Designing a minibinder for a Methanomicrobia nucleotidyltransferase domain

How can one small protein satisfy a surface that mixes exposed hydrophobic side chains, many acidic groups, a few basic ones and the open edge of a strand? Covering the oily parts releases water, but any polar group buried along with them needs a new partner. This is the problem posed by a site on the polymerase beta nucleotidyltransferase domain-containing protein from Methanomicrobia. Every structure and binding effect described here is predicted by computation, not measured.

Target sequence: MINIEEKTDLEKIVNAALKEISSVESIYLFGSIAKGEENKKSDYDIAVIVREYPEKDLDKIARIRYSLLRKIKRPLEVLLIGMDDLEYSSPFLYEIYHASRLLYGTDILIRCKNIVENIRPIIAEGNKVGYHV

Starting binder: QFIFPPLGPSKEFDYQIYRVQRLAREAGRGGPRALLEALDRNEDVRAMVARARETGDPSLEQYERLRRALQ

This is the structural model for those sequences.
């Protein structure tokens, strides 16, 4: 499912994230690639779970993106998620919980089962149109 | 029970909007006017909106829809 080129790119992404952010608990790949539903235009969707939410978070994400400029094959999206954010229901937690691959650190998402069980996607005509949270 | 819209094409943008709203609600400022004020005051959201306008990011449409719903 994940080919050699993508595996190499993910290693670069993990290393770049760890260089810029000191409080990383875990890093996950999620989204279409983690579900095996990717196409040629699909992003790397990366969740970086931090023990302590950093100051200037958008600057850090920008630095990660800049350090990988022209070095990876797909656009990069990074969600910087605090440990306390995992205690709250959200569409993001639902999507990450149900289709993700641990790239680094602790498998912290196992703690989210009870919260995620209460989240219900709203489906209309086969399409996800929202979430009950 | 809360209803959230579907996630847009820019998950980073959507996540930042979500966090601002969540923090405001936890602080007891969860009414529509207070949420709109929290979004408007947030420097990161303002920068992301400005960038989305410059680049034509599709997530701007969903953000603008949210703003209209809060007004």
């Amino acid at each position: 499912m994940i080919n050699i080129e993508e595996k190499t790119d993910l290693e670069k992404i993990v290393n770049a994230a760890l260089k810029e952010i000191s409080s990383v608990e875990s890093i996950y790949l999620f989204g279409s690639i983690a579900k095996g539903e990717e196409n040629k235009k699909s992003d790397y969707d990366i969740a970086v779970i931090v023990r302590e939410y950093p100051e200037k978070d958008l600057d850090k994400i920008a630095r990660i993106r800049y350090s990988l400029l022209r070095k990876i094959k797909r656009p990069l999206e990074v969600l910087l998620i605090g440990m306390d954010d995992l205690e709250y229901s959200s569409p993001f937690l639902y999507e990450i919980y149900h289709a993700s691959r641990l790239l680094y650190g602790t498998d912290i998402l196992i703690r989210c089962k009870n919260i995620v069980e209460n989240i219900r996607p709203i489906i209309a005509e086969g399409n996800k149109v929202g979430y009950h949270v | 029970q809360f209803i959230f819209p579907p996630l847009g094409p820019s998950k980073e943008f959507d996540y930042q909007i979500y966090r601002v709203q969540r923090l405001a609600r936890e602080a007891g400022r969860g009414g529509p006017r207070a949420l709109l004020e929290a979004l408007d005051r947030n420097e990161d959201v303002r920068a992301m909106v400005a960038r989305a306008r410059e680049t034509g990011d599709p997530s701007l449409e969903q953000y603008e829809r949210l703003r209209r719903a809060l007004q």

The 71-residue binder meets the target mainly through a short N-terminal strand, a loop and its first helix. Each design is made from the best design so far and compared with it. Substitutions are always in the binder, and target residues are labelled as such.

Q: Loop residue P5 only grazes target G130 and Y131. What does P5Q do?

A: The design ranks about the same and is not kept. Q5 brushes those residues and target P91 and V129, which suggests that neither side chain contributes much.

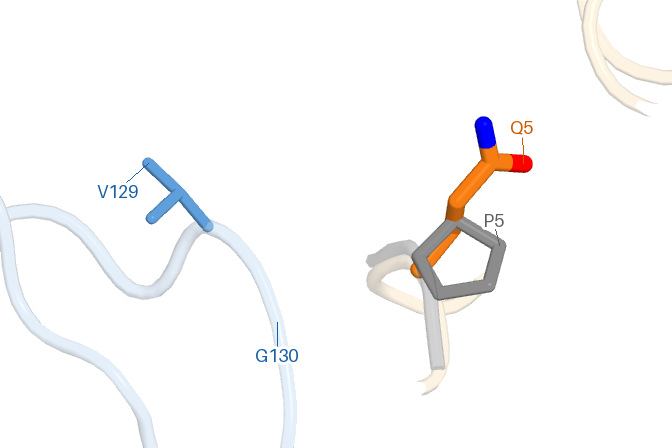
P5Q beside target V129 and G130, with the old side chain gray, the new one orange and target residues blue. Dashes in these pictures mark polar contacts in a single prediction; the description keeps to bonds found in a majority of the models.

Q: In the first helix, E12 forms a salt bridge with target R65, lies against target E77 and V78, and hydrogen-bonds to the latter's backbone. Y15 rests on target L79, I81 and F92 and hydrogen-bonds to target D85. What follows from E12A with Y15V?

A: The design scores far below the start, and the model cannot place it reliably. Both side chains shrink and lose their polar groups, so either could be responsible.

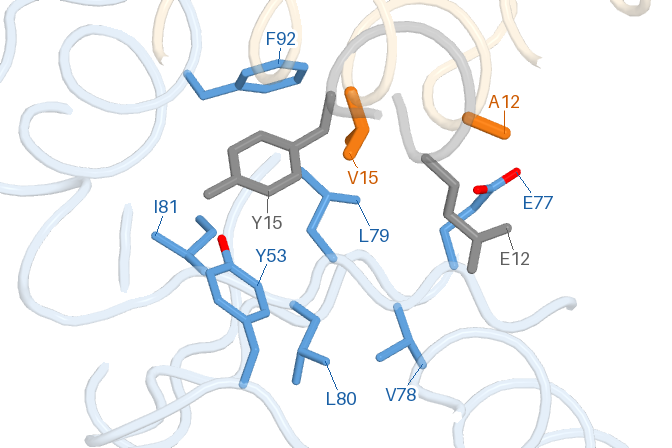
Y15V and E12A near target E77, V78, L79, I81 and F92.

Q: Strand residue F2 pairs its backbone with target V133. In the helix, Q16 hydrogen-bonds to target D57 and touches target L58, while R19 contacts target Y53 and forms a salt bridge with target D85. How do F2D, Q16F and R19N fare together?

A: By the model, this binder is far less likely to bind. It has no dependable pose, so the loss of polar partners for the target's aspartates is only a possible reason.

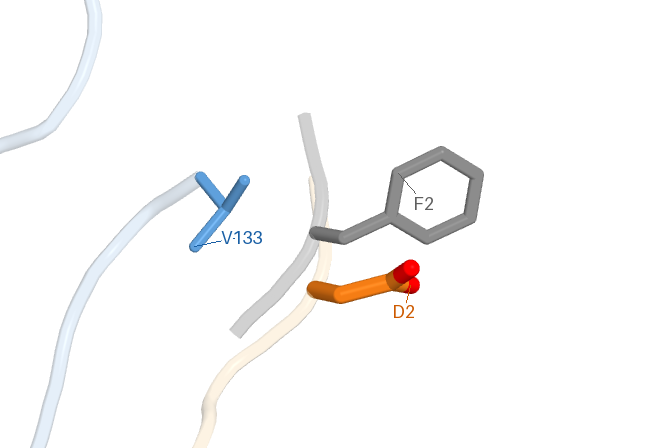
F2D beside target V133.

Q: What if F2A, at that backbone pairing with target V133, is combined with Y15F, which removes the hydroxyl bonded to target D85?

A: The modelled interface improves greatly, and this becomes the best design so far. A2 keeps the pairing, and F15 sits against target L79, I81, D85 and F92. Binder R19 adds a salt bridge to target D84 and packing against target D85, and binder R22 settles against target D84. A plain ring may suit this largely hydrophobic patch and leave room for the arginines, though the two substitutions are not tested separately.

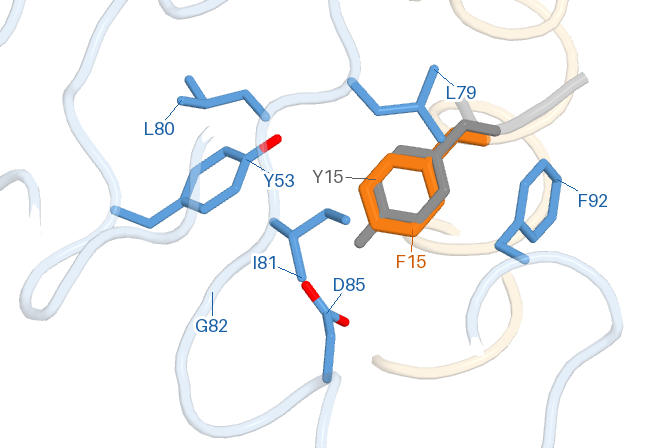
Y15F among target L79, I81, D85 and F92.

Q: A2 pairs with target V133, and loop residue L7 leans on target P91 and F92. What happens with A2T and L7D?

A: The design ranks worse and is set aside. T2 hydrogen-bonds to target H132, and D7 finds no lasting partner. The strand slips by one residue, so that Q1 pairs with target V133 and I3 with target Y131. The cost could come from this shift, from putting a charge where leucine covers a hydrophobic surface, or from both.

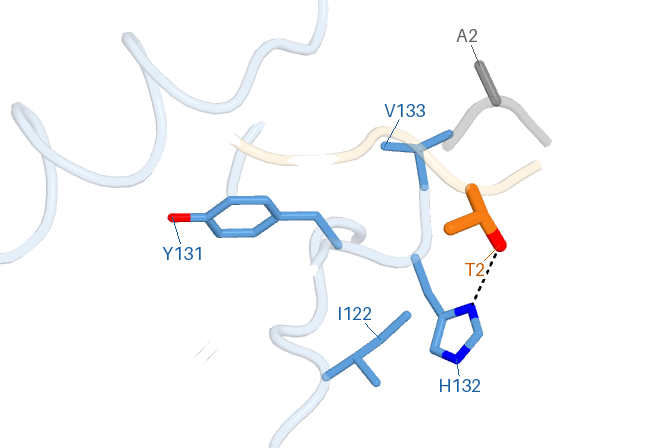
A2T near target I122, Y131, H132 and V133.

Q: E12 engages target R65 and the backbone of target V78, while R19 bridges to target D84 and D85. What is the effect of E12F with R19N?

A: The pair is expected to reduce affinity sharply. F12 lies against target L58 and I61 and bonds through its backbone to target E77, while N19 holds no steady contact. The new hydrophobic packing apparently cannot repay the lost charge pairs.

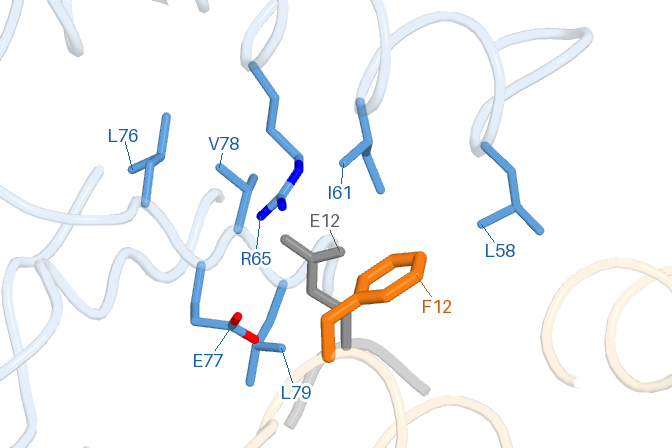
E12F near target L58, I61, R65, E77 and V78.

Q: P9, in the loop before the helix, makes only glancing contact with target E77. How does P9I compare?

A: It scores far below the best design so far. I9 is just as peripheral, so its own contacts do not explain the result. Binder R19, R22 and M48 lose some packing, and one possibility is that proline's rigid backbone helps position the helices.

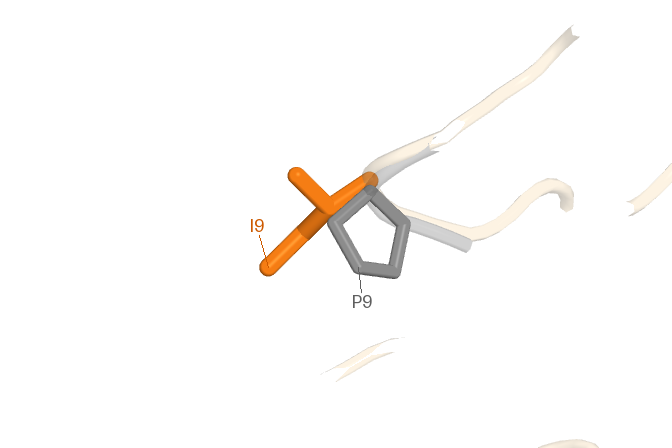
P9I, with no target residue near enough to be drawn.

Q: Loop residue P6 rests on target V129, and E12 pairs with target R65. What comes of P6W and E12R?

A: The modelled interface deteriorates badly. W6 spreads over target K128, V129 and Y131 and gains a backbone bond to target V129. R12 contacts target I61 and E77, but the salt bridge is gone, as is the bond from binder Q16 to target D57. Reversing the charge beside target R65 is a plausible cause, although tryptophan may carry its own cost.

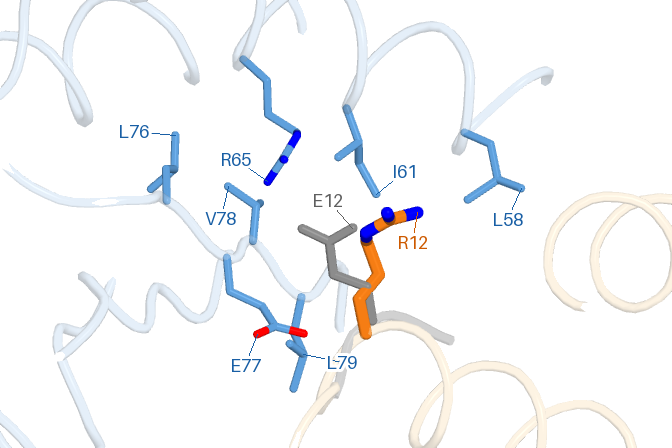
E12R near target I61, R65, E77 and V78.

Q: P6 touches target V129, L7 covers target P91 and F92, and helix residue L23 just reaches target D84. Where do P6L, L7E and L23E leave the design?

A: It ranks far worse, with no trustworthy bound arrangement. A carboxylate beside a hydrophobic patch, another near an aspartate and a looser loop could each contribute.

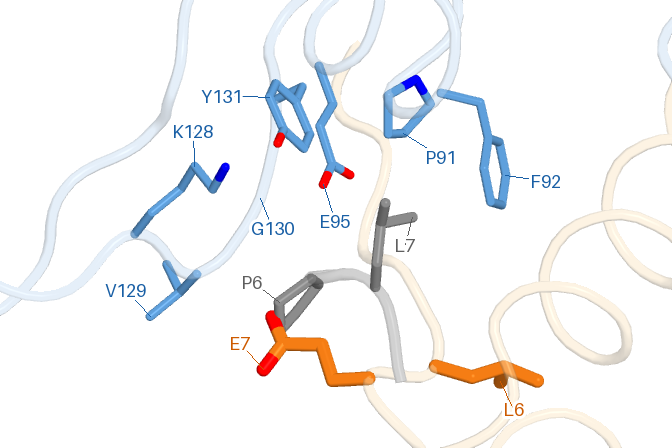
L7E and P6L near target P91, F92, E95 and V129.

Q: Terminal Q1 lies against target H132, E12 engages target R65 and V78, and L23 skims target D84. What do Q1M, E12A and L23Q do?

A: They make binding much less likely, by the model. M1 still touches target H132, Q23 has no stable contact, and A12 offers only a backbone bond to target E77. Binder R19 also loses its salt bridge to target D84. The missing glutamate is again a suspect, though it is not changed alone.

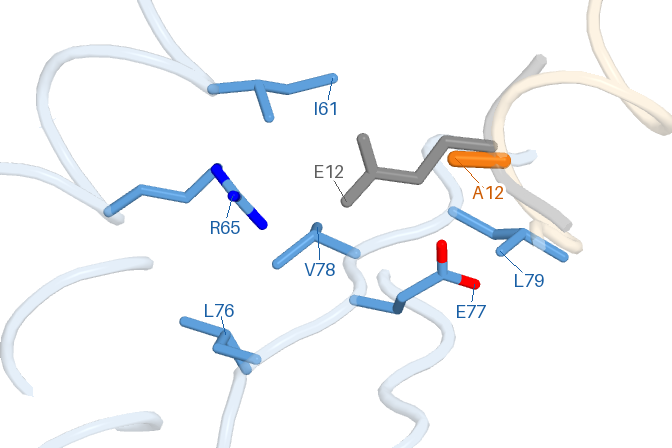
E12A near target R65, E77 and V78.

Q: Strand residue F4 contacts target P91 and V133 and pairs with the backbone of target Y131. In the helix, Q16 hydrogen-bonds to target D57, and E26 to target Y88. How does a design with F4V, Q16K and E26K rank?

A: It ranks better, and all three substitutions are carried forward. V4 preserves the strand contacts, K16 forms a salt bridge with target D57, and K26 hardly meets target Y88. Added positive charge probably suits this acidic surface.

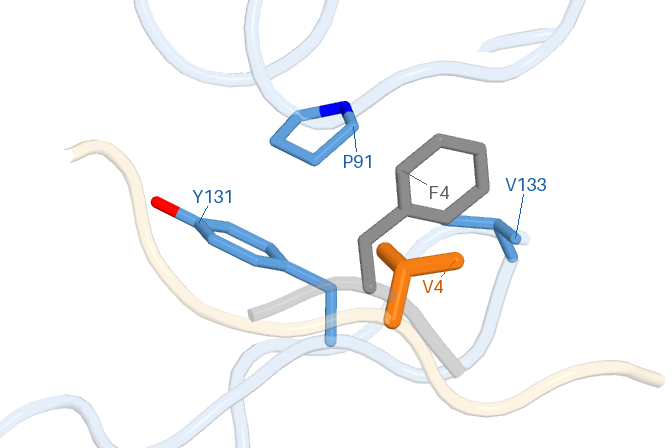
F4V beside target P91, Y131 and V133.

Q: P6 sits on target V129, while R19 lies along target Y53 and pairs with target D84 and D85. What about P6K with R19Y?

A: The design scores far below its parent, and its position on the target is uncertain. Tyrosine cannot replace arginine's charge, which may matter, but so may the loss of the loop proline.

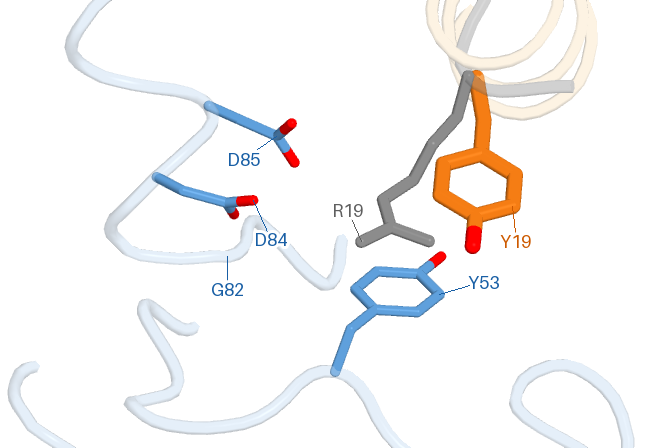
R19Y near target Y53, G82, D84 and D85.

Q: Early in the helix, K11 touches target F30 and forms a salt bridge with target D45, and D14 rests on target F92. R19 pairs with target D84 and D85. What results from K11R, D14M and R19K?

A: A large drop in affinity is predicted. R11 bridges to target D45 and E95, and M14 only brushes target F92. K19 hydrogen-bonds to target Y53 and pairs with target D85, but not target D84. Preserving charge may not be enough when reach and shape change, though the effect of D14M cannot be separated.

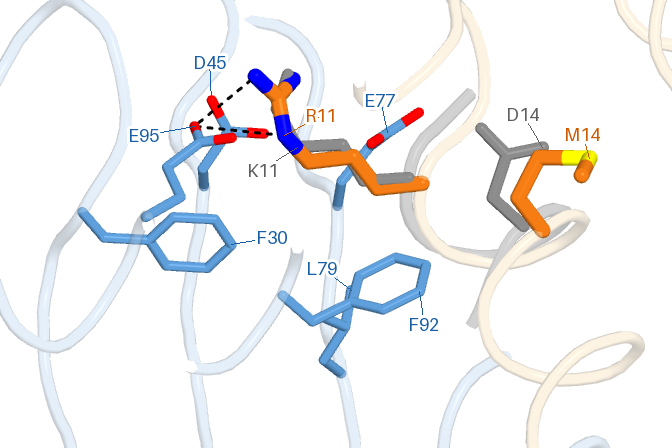
K11R and D14M near target F30, D45, F92 and E95.

Q: F15 fits against target L79, I81, D85 and F92, a helical turn from R19 and its salt bridges to target D84 and D85. How do F15W and R19L affect the interface?

A: The modelled interface deteriorates greatly. W15 keeps the ring's contacts and adds packing and a hydrogen bond to target L80, but L19 touches only target Y53. Binder K16 and R22 also lose salt bridges, to target D57 and D84 respectively. Lost charge pairing may outweigh the extra packing, or the larger ring may displace the helix.

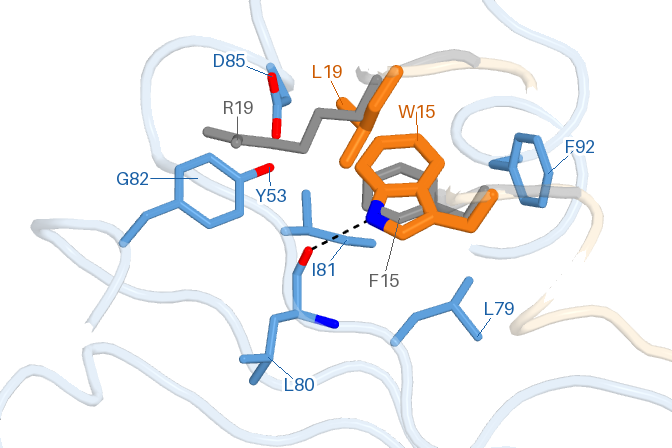
F15W and R19L among target Y53, L79, L80, I81, D85 and F92.

Q: V4 contacts target P91 and V133 and pairs with target Y131. What does restoring phenylalanine with V4F do?

A: The ranking is essentially unchanged, so valine stays. F4 makes the same contacts. This suggests that the earlier gain from F4V, Q16K and E26K owes more to one or both lysines.

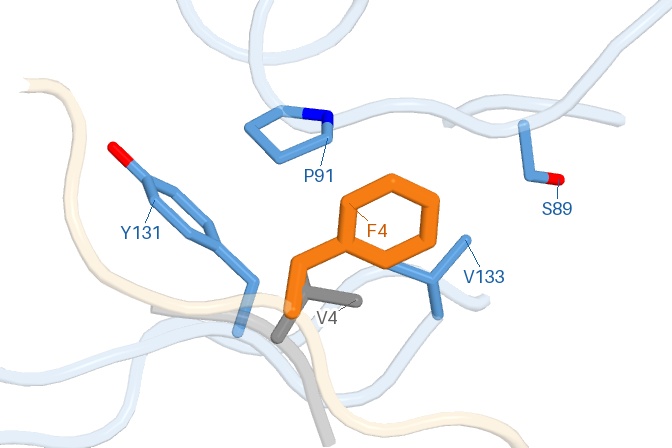
V4F near target S89, P91, Y131 and V133.

Q: S10, just before the helix, lightly touches target E77. What is the effect of S10N?

A: It is expected to enhance affinity and gives a new best design so far. N10 itself still only skims target E77, but neighboring binder K11 now packs against that glutamate and forms a salt bridge with it. The benefit may be indirect, through the shape of the turn into the helix.

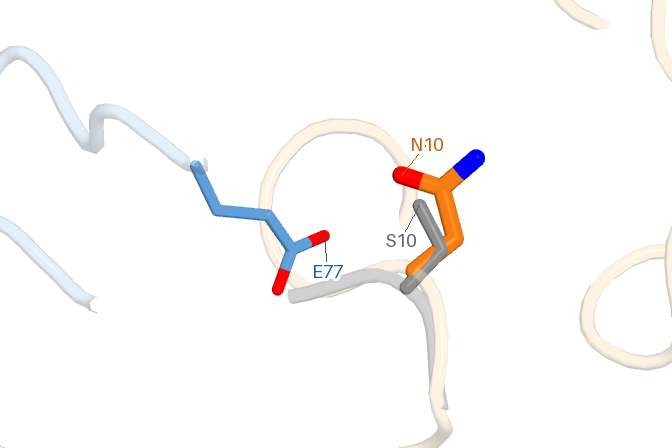
S10N beside target E77.

Q: The ring of F15 meets target L79, I81, D85 and F92. How does F15I fare?

A: It ranks far worse. I15 still reaches target L79, I81 and F92 but no longer target D85. Since this substitution comes alone, hydrophobicity by itself appears insufficient here, and a flat ring probably fills the space better than a shorter, branched chain.

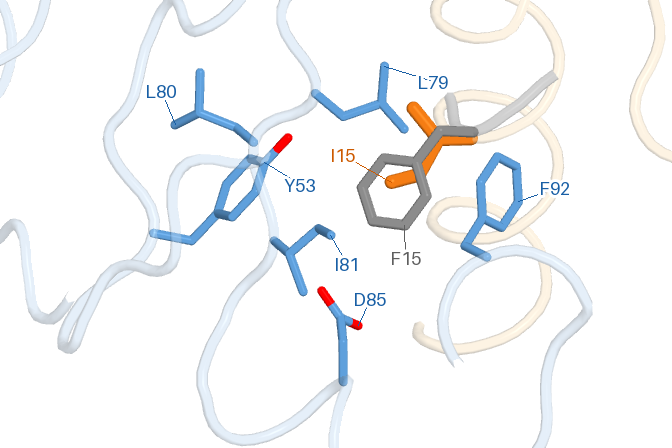
F15I among target L79, I81, D85 and F92.

Q: P5 grazes the target around V129 to Y131, K11 bridges to target D45 and E77, and E12 bridges to target R65. What happens with P5I, K11H and E12Q?

A: The model makes this design far less likely to bind. I5 remains marginal, H11 contacts target F30, E77 and L79, and Q12 lies against target L58 and I61. Neither helix position keeps a salt bridge. Glutamine is close to glutamate in size, so charge is a likely factor, though no substitution is isolated.

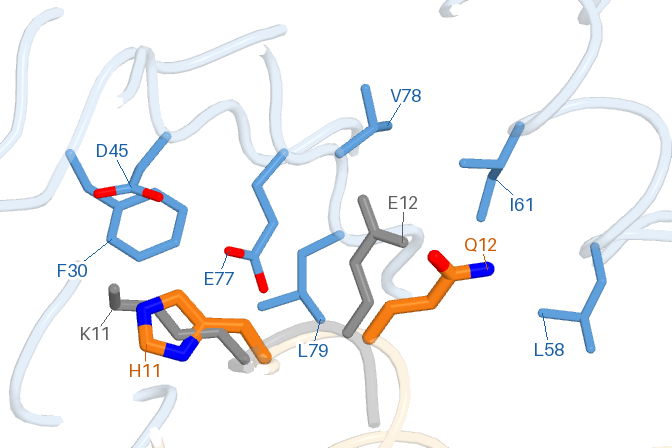
K11H and E12Q near target F30, D45, L58, I61, E77 and L79.

The best design overall carries F2A, F4V, S10N, Y15F, Q16K and E26K. It ranks far better than the start, and its interface is predicted with confidence.

Final binder: QAIVPPLGPNKEFDFKIYRVQRLARKAGRGGPRALLEALDRNEDVRAMVARARETGDPSLEQYERLRRALQ

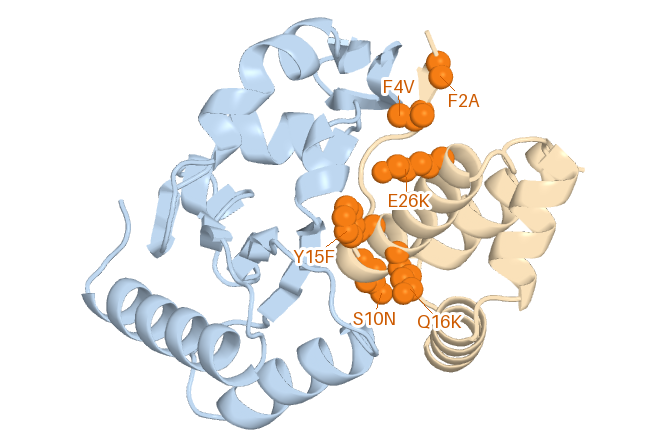
The final complex, with the target pale blue, the binder pale orange and the side chains that differ from the start as orange spheres.

The predictions favor a helix with an aromatic center and matched charges around it. At binder position 15, they favor phenylalanine against target L79, I81 and F92. Around it, they favor K11 for target D45 and E77, K16 for target D57, and R19 and R22 for target D84 and D85. Position 12 calls for the opposite charge, a glutamate that meets both target R65 and the backbone of target V78. Every design replacing E12 or R19 ranks far worse, although each also carries other substitutions.

Ahead of the helix, the predictions favor a strand paired with target Y131 and V133, where small side chains suffice at positions 2 and 4. In the loop, they favor leucine at 7 over target P91 and F92, proline at 9 and asparagine at 10. They argue against an acid at 7, a short branched side chain at 15, and trading the helix's salt bridges for extra hydrophobic contact.